Substitutions in a nanobody against an NfeD-like C-terminal domain

The target was the NfeD-like C-terminal domain-containing protein from an unclassified member of the Cyanobacteriota. Every structure and every statement about binding below was computed, and nothing was tested in the laboratory.

Target sequence: MMMLLPKTNSLDYAIVDKPIALHQPGRIKYQGTYWKAALADPSCERIEVGESVRVVDRQGITLLVTPVSFESV

Starting nanobody, numbered sequentially from its first residue: QVQLQESGGGLVQTGGSLRLSCKASGRTSIIDYTAWSRQAPGKQREFVASIDMSSGSTYYSGSVKGRFTVSRDNAKETVYLQMNDLKPEDSAVYYCAAIEERYRGGRLIAIFYWGRGTQVTVSS

Backbone model:
Amino acid sequence: MMMLLPKTNSLDYAIVDKPIALHQPGRIKYQGTYWKAALADPSCERIEVGESVRVVDRQGITLLVTPVSFESV
Amino acid sequence: QVQLQESGGGLVQTGGSLRLSCKASGRTSIIDYTAWSRQAPGKQREFVASIDMSSGSTYYSGSVKGRFTVSRDNAKETVYLQMNDLKPEDSAVYYCAAIEERYRGGRLIAIFYWGRGTQVTVSS
């Protein structure tokens, strides 16, 4: 059985294209285009290129995101 | 925990239709999304379609959009994949997954619960 699920950009998940840090917005590829993105929760300090995020809110032209890890049971 | 059982697979001719079912049991209230994926021999598993269990919003891969429809029946704890205008390239084992999202500090954990899969074979 396949245990991995790499389909992060087919839900409200997206892939980081430019690093996102506390007080430094980055960029995500989301729904086929690029968006400015910022951390939704300051307890996460940084998200690197290629990591997965969940879009949780929008503030103007900036999407608020949280990093996501995938686990299979 | 959540257990999933797919059904409805089989052999169908090109242009035909099938409806797959994914019945969930156990702690089904924790399911945030239900997704369908498929895997053909020698290929990586690919996303097919999904539904947000709170909003009912649906998402489709480009290869199936317009031909496949995901829907749900909450009373039966079942999510369906209606597959119309089937093509030989749709032949695969189809898996459903339930996805539970938990927050853990500033990070989201997406936990996937997988079914065993059901075979779909589309003949010429």

The first step made the substitution L108P in CDR3, the long loop that supplies much of the nanobody's contact surface. Leu108 lay against the target's Arg54 and Val68, while its backbone formed hydrogen bonds with the backbone of the target's Pro67 and Ser69. The variant ranked far lower than the starting design, which therefore remained the best design so far. No reliable placement of Pro108 on the target was predicted. Proline's backbone can form fewer hydrogen bonds than leucine's, which probably hurts at a position held through its backbone.

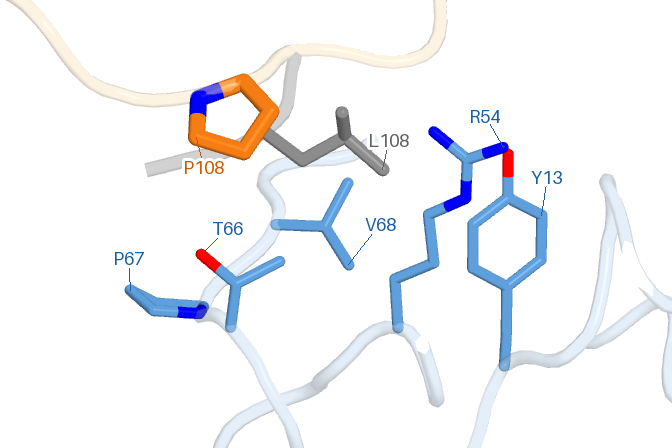
Close-up of L108P, with the old side chain in gray, the new one in orange and the target's Tyr13, Arg54, Thr66, Pro67 and Val68 in blue. Dashes in these pictures mark polar contacts in a single prediction; the text goes by what most predictions agree on, which may be fewer bonds.

The second step turned to the far end of CDR3 with Y113R. In the best design so far, Tyr113 rested against the target's Val73. The substitution was predicted to leave binding essentially unchanged, and it was not kept. Arg113 still lay against Val73. The long hydrocarbon part of arginine can probably cover a valine about as well as a tyrosine ring does.

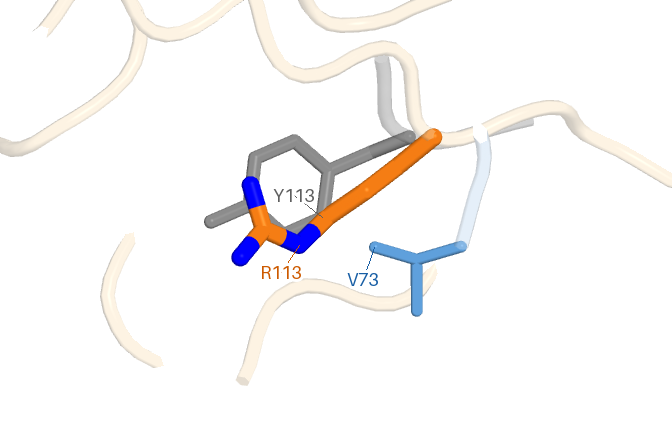
Close-up of Y113R beside the target's Val73.

Two substitutions were combined in the third step: Y33A in CDR1 and Y103L in CDR3. Tyr33 touched the target's Leu11 and Arg54 and formed a hydrogen bond with Arg54, whereas Tyr103 made only marginal contact with the target's Val56 and Thr66. The pair ranked level with the best design so far, which was retained. Neither Ala33 nor Leu103 kept a steady contact with the target. The lost contacts may therefore have contributed little, although this step cannot separate the two positions.

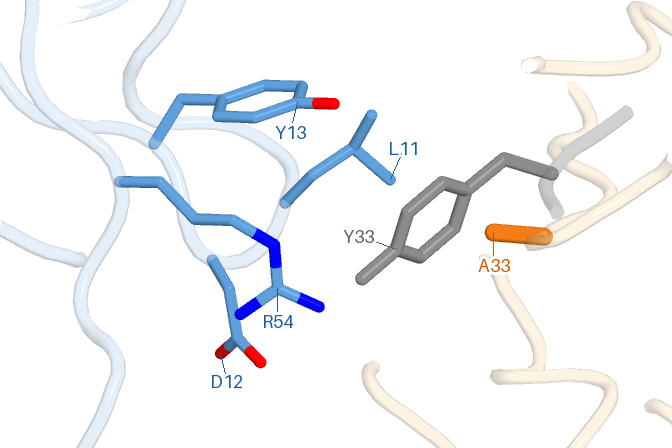
Close-up of Y33A, with the target's Leu11, Asp12, Tyr13 and Arg54.

The fourth step returned to position 108 with L108N, again replacing the leucine that lay against the target's Arg54 and Val68 and whose backbone was bonded to Pro67 and Ser69. Asn108 is expected to make a weaker binder, and the best design so far stood. Once more the prediction did not settle on a trustworthy placement. Asparagine is polar, so it is probably a poor partner for the greasy side chain of Val68.

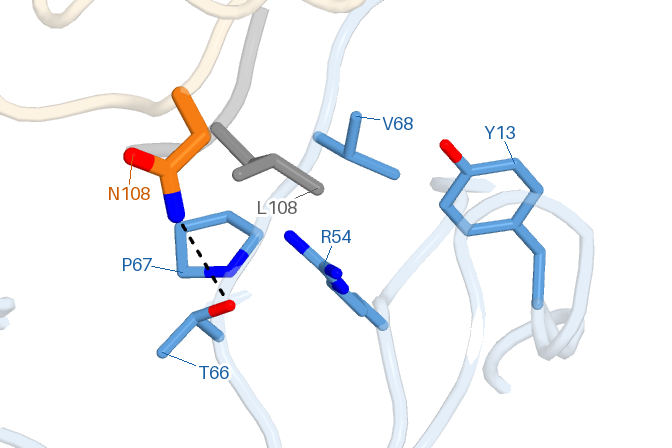
Close-up of L108N, with the target's Tyr13, Arg54, Thr66, Pro67 and Val68.

In the fifth step, A110K and F112Y were introduced together in CDR3. Ala110 touched the target's Phe70 and bonded through its backbone to Ser69 and Glu71; Phe112 also touched Phe70, with backbone hydrogen bonds to Glu71 and Val73. The double variant ranked far lower and was dropped. Neither new residue could be placed with confidence. A charged lysine facing Phe70 is a plausible cause, but this step alone could not show which substitution did the damage.

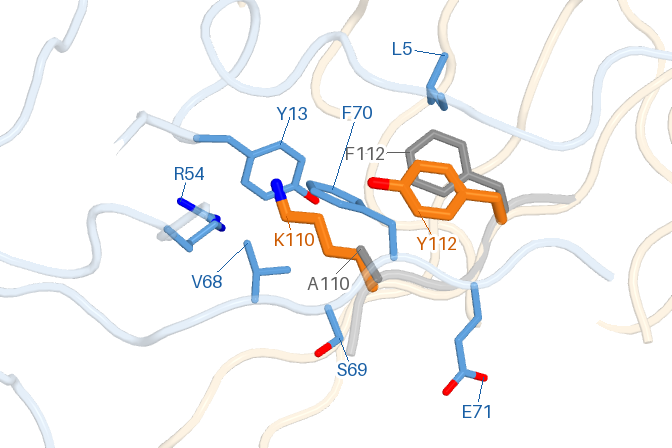
Close-up of F112Y and A110K, with the variant laid onto the earlier design's pose and the target's Leu5, Tyr13, Arg54, Val68, Ser69, Phe70 and Glu71 drawn.

The sixth step made Y33Q, replacing the CDR1 tyrosine that touched the target's Leu11 and Arg54 and was hydrogen-bonded to Arg54. Predicted binding was no different in any meaningful way, and the best design so far was left as it was. Gln33 had only slight contact with Leu11, Tyr13 and Arg54. The aromatic ring and its hydrogen bond thus seem to have added little here.

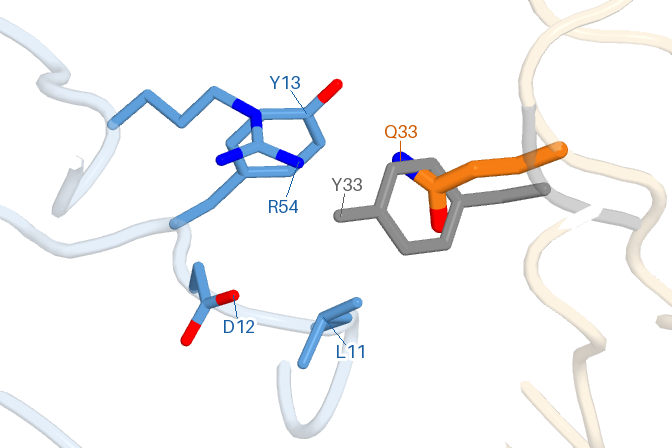
Close-up of Y33Q, with the target's Leu11, Asp12, Tyr13 and Arg54.

Y33I was the seventh step, this time putting a greasy, non-aromatic side chain in place of the same tyrosine and its contacts with Leu11 and Arg54. It ranked about level with the best design so far and was not adopted. Ile33 only grazed the target's Tyr13 and Arg54, while the binder's Tyr59, in CDR2, came to rest against the target's Asp12. That new contact may have offset part of the loss, but position 33 had already appeared tolerant.

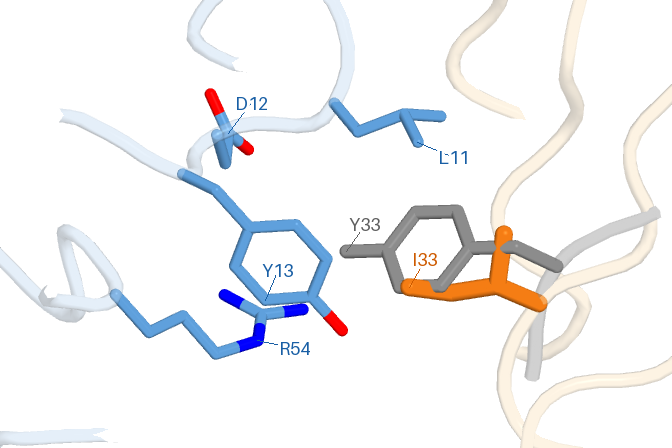
Close-up of Y33I, with the target's Leu11, Asp12, Tyr13 and Arg54.

With L108W, the eighth step placed a large aromatic side chain where Leu108 had met the target's Arg54 and Val68 and had bonded through its backbone to Pro67 and Ser69. This variant is expected to be a weaker binder, so the leucine stayed. Trp108 had no dependable predicted placement. Tryptophan is nonpolar enough for the site but much bulkier than leucine, so size is the likelier problem.

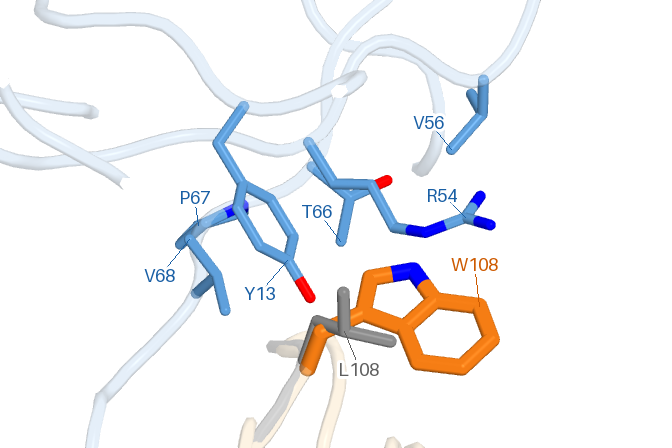
Close-up of L108W, with the target's Tyr13, Arg54, Val56, Thr66, Pro67 and Val68.

The ninth step paired F112Y with Y113R. Phe112 touched the target's Phe70 and formed backbone hydrogen bonds with Glu71 and Val73, and Tyr113 lay against Val73. Ranking was practically the same, and neither substitution was carried forward. Tyr112 and Arg113 reproduced the contacts of the residues they replaced, and the binder's Ile111 additionally touched Val73. Since F112Y was tolerated here, suspicion for the failure of the fifth step shifts towards A110K, though the two were never separated in that pairing.

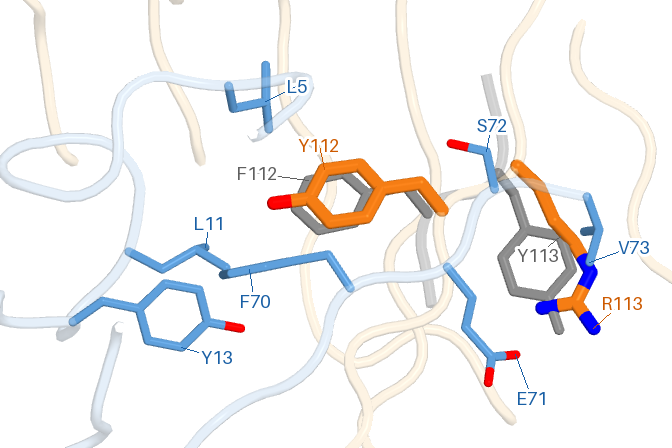
Close-up of F112Y and Y113R, with the target's Leu5, Leu11, Tyr13, Phe70, Glu71, Ser72 and Val73.

In the tenth step, L108I replaced the leucine that touched Arg54 and Val68 and held Pro67 and Ser69 through its backbone. The substitution was predicted to strengthen binding by a large margin, and Ile108 became part of the best design so far. It kept all of those contacts and added one with the target's Thr66, although the salt bridge between the binder's Arg107 and the target's Glu51 was lost. Isoleucine is as nonpolar as leucine and similar in size but differently branched, which may suit this surface better.

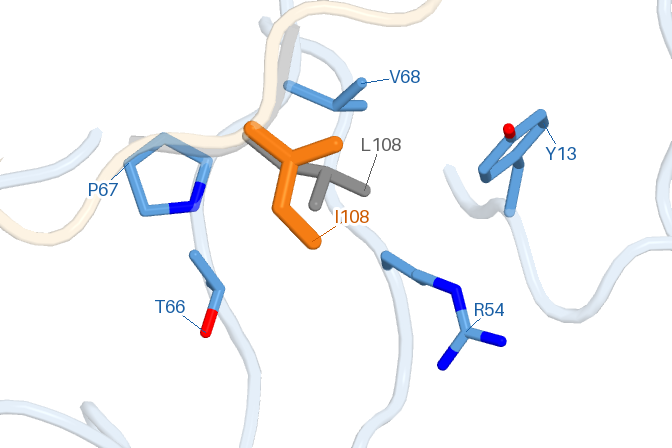
Close-up of L108I, with the target's Tyr13, Arg54, Thr66, Pro67 and Val68.

The eleventh step built on Ile108 by adding A110I. Ala110 touched the target's Phe70 and bonded through its backbone to Ser69 and Glu71. The variant ranked higher, a plain improvement, and Ile110 was kept. Both backbone hydrogen bonds remained, while the larger side chain reached the target's Leu5, Tyr13, Val68 and Phe70. The nanobody also shifted on the target: Phe47 moved from Thr8 to Leu4, Tyr103 gained a hydrogen bond with Asp41, and the salt bridge between Arg107 and Glu51 returned. In exchange, Tyr33 lost its hydrogen bond with Arg54, and Glu101 lost one with Tyr13. Greater nonpolar contact around position 110 is the likeliest benefit.

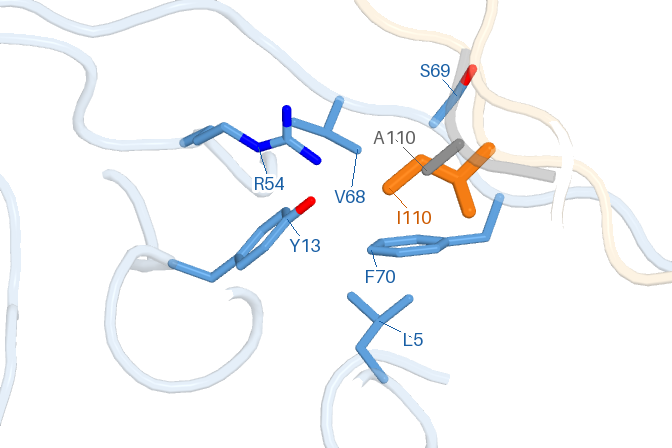
Close-up of A110I, with the target's Leu5, Tyr13, Arg54, Val68, Ser69 and Phe70.

Y33I was tried again in the twelfth step, now in the shifted arrangement, where Tyr33 lay against the target's Pro6. Predicted binding again stayed about the same, and Tyr33 was retained. Ile33 made only a slight contact with the target's Asn9. Even with a different neighbour, this position seems to contribute little through its side chain.

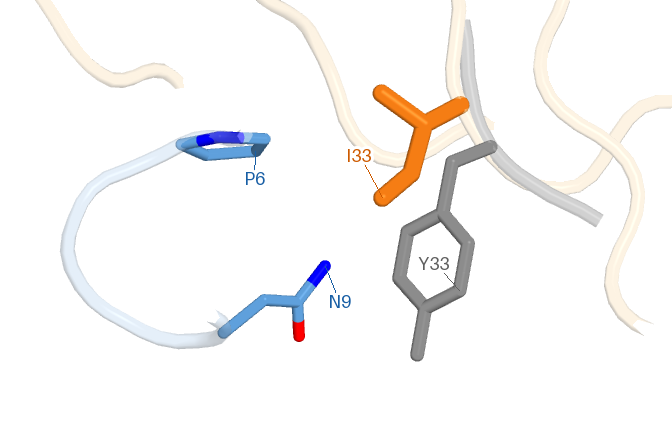
Close-up of Y33I, with the target's Pro6 and Asn9.

The thirteenth step, G105K, added a long, charged side chain to CDR3 at a glycine that was only in slight contact with the target's Ser43 and Cys44. The result was a ranking close to that of the best design so far, which did not change. Lys105 had the same slight contacts as the glycine, so the added charge apparently found no useful partner on the target.

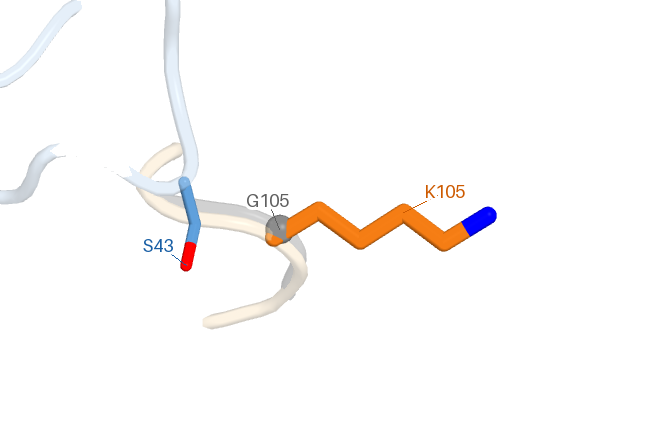
Close-up of G105K, with the target's Ser43.

The fourteenth step made I110P. Ile110 touched the target's Leu5, Tyr13, Val68 and Phe70 and was bonded through its backbone to Ser69 and Glu71. The variant is expected to be a far weaker binder, and Ile110 stayed in place. Pro110 kept Val68 and Phe70 but lost the other two side-chain contacts and both backbone hydrogen bonds. The pose moved as well: Phe47 left Leu4 for Ser10, Tyr33 touched Leu11, and Ser50 formed a hydrogen bond with the backbone of Ser10, while Tyr59 lost Thr8 and Tyr103 lost its hydrogen bond with Asp41. Proline's limited capacity for backbone hydrogen bonding probably accounts for at least part of the drop.

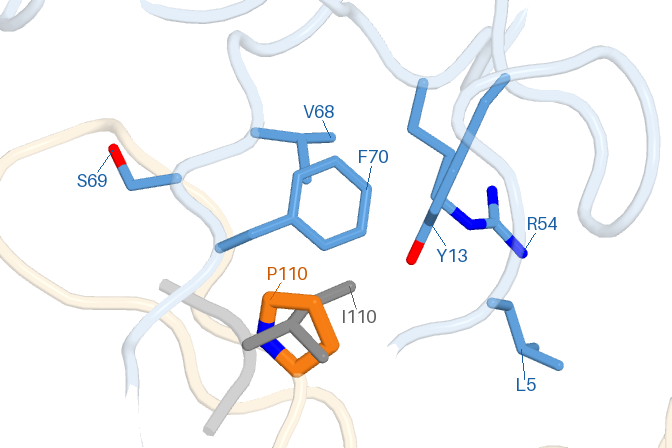
Close-up of I110P, with the target's Leu5, Tyr13, Arg54, Val68, Ser69 and Phe70.

G105K came back in the fifteenth step, joined by I109Y. Gly105 was in slight contact with Ser43 and Cys44, and Ile109 lay against the target's Glu71. Together the substitutions were predicted to strengthen binding plainly, and both Lys105 and Tyr109 entered the best design so far. Lys105 again made only slight contacts, whereas Tyr109 lay against Ser69, and the neighbouring Arg107 gained a hydrogen bond to that same serine. Because G105K alone had made no real difference, Tyr109 is the likelier source of the gain, perhaps because its partly polar side chain suits a serine better; a joint effect remains possible.

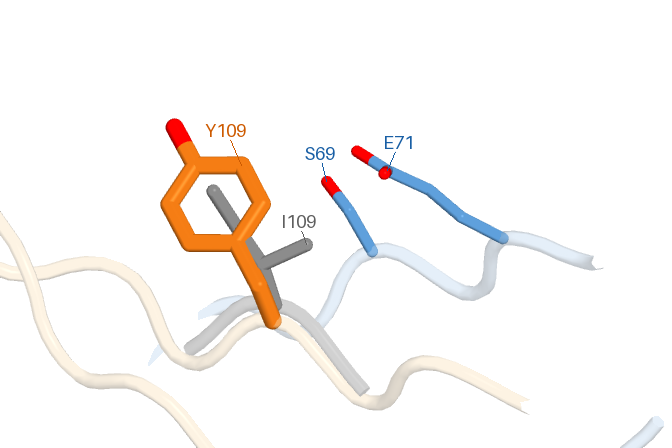
Close-up of I109Y, with the target's Ser69 and Glu71.

The sixteenth step made I110A, cutting back the side chain that reached Leu5, Tyr13, Val68 and Phe70. The variant ranked far lower, and Ile110 was retained. Ala110 kept its backbone hydrogen bonds with Ser69 and Glu71 but touched only Phe70. The pose shifted: Tyr33 regained a hydrogen bond with Arg54, Glu101 regained one with Tyr13, and Phe112 met Phe70, while Phe47 lost Leu4 and Leu5 and Tyr59 lost Pro6. The backbone bonds alone were evidently not enough in this prediction, and the missing nonpolar bulk is the simplest explanation.

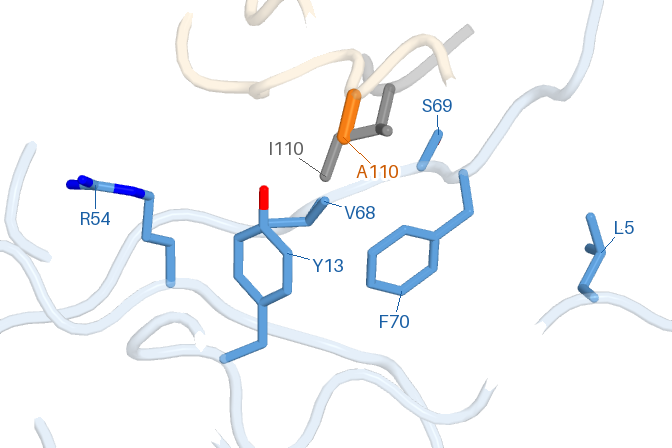
Close-up of I110A, with the target's Leu5, Tyr13, Arg54, Val68, Ser69 and Phe70.

The best design overall was the one reached in the fifteenth step, carrying G105K, L108I, I109Y and A110I. It ranked far higher than the starting nanobody, and its interface was predicted with confidence.

Final nanobody: QVQLQESGGGLVQTGGSLRLSCKASGRTSIIDYTAWSRQAPGKQREFVASIDMSSGSTYYSGSVKGRFTVSRDNAKETVYLQMNDLKPEDSAVYYCAAIEERYRKGRIYIIFYWGRGTQVTVSS

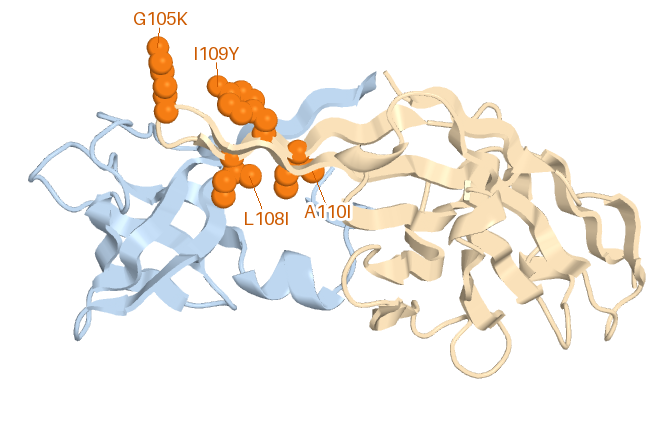
The whole final complex, with the target in pale blue, the binder in pale orange and the side chains that differ from the start shown as orange spheres.

Taken together, the predictions favor a binder whose CDR3 runs along the target's strand residues from Pro67 to Val73, bonding to them through its backbone while nonpolar side chains cover the surface nearby. Position 108 wants a mid-sized, branched, nonpolar residue: isoleucine did better than leucine, whereas asparagine, tryptophan and especially proline did worse. Position 110 also favors isoleucine, which meets Leu5, Tyr13, Val68 and Phe70; alanine was too small and proline much worse, and lysine is best avoided, with the caveat that it was tried only alongside F112Y. Tyrosine looks favorable at 109, though it was tested only with Lys105. An aromatic residue serves at 112, where phenylalanine and tyrosine were the only ones tried. Positions 33, 105 and 113 tolerated their substitutions and offer little to gain from those tested. Charge has its place at the edges, where Arg107 pairs with the target's Glu51 and Glu101 with its Arg54, while Phe47 adds nonpolar contact with Leu4, Leu5 and Pro6. These three residues were never varied, so their value is inferred from contacts alone.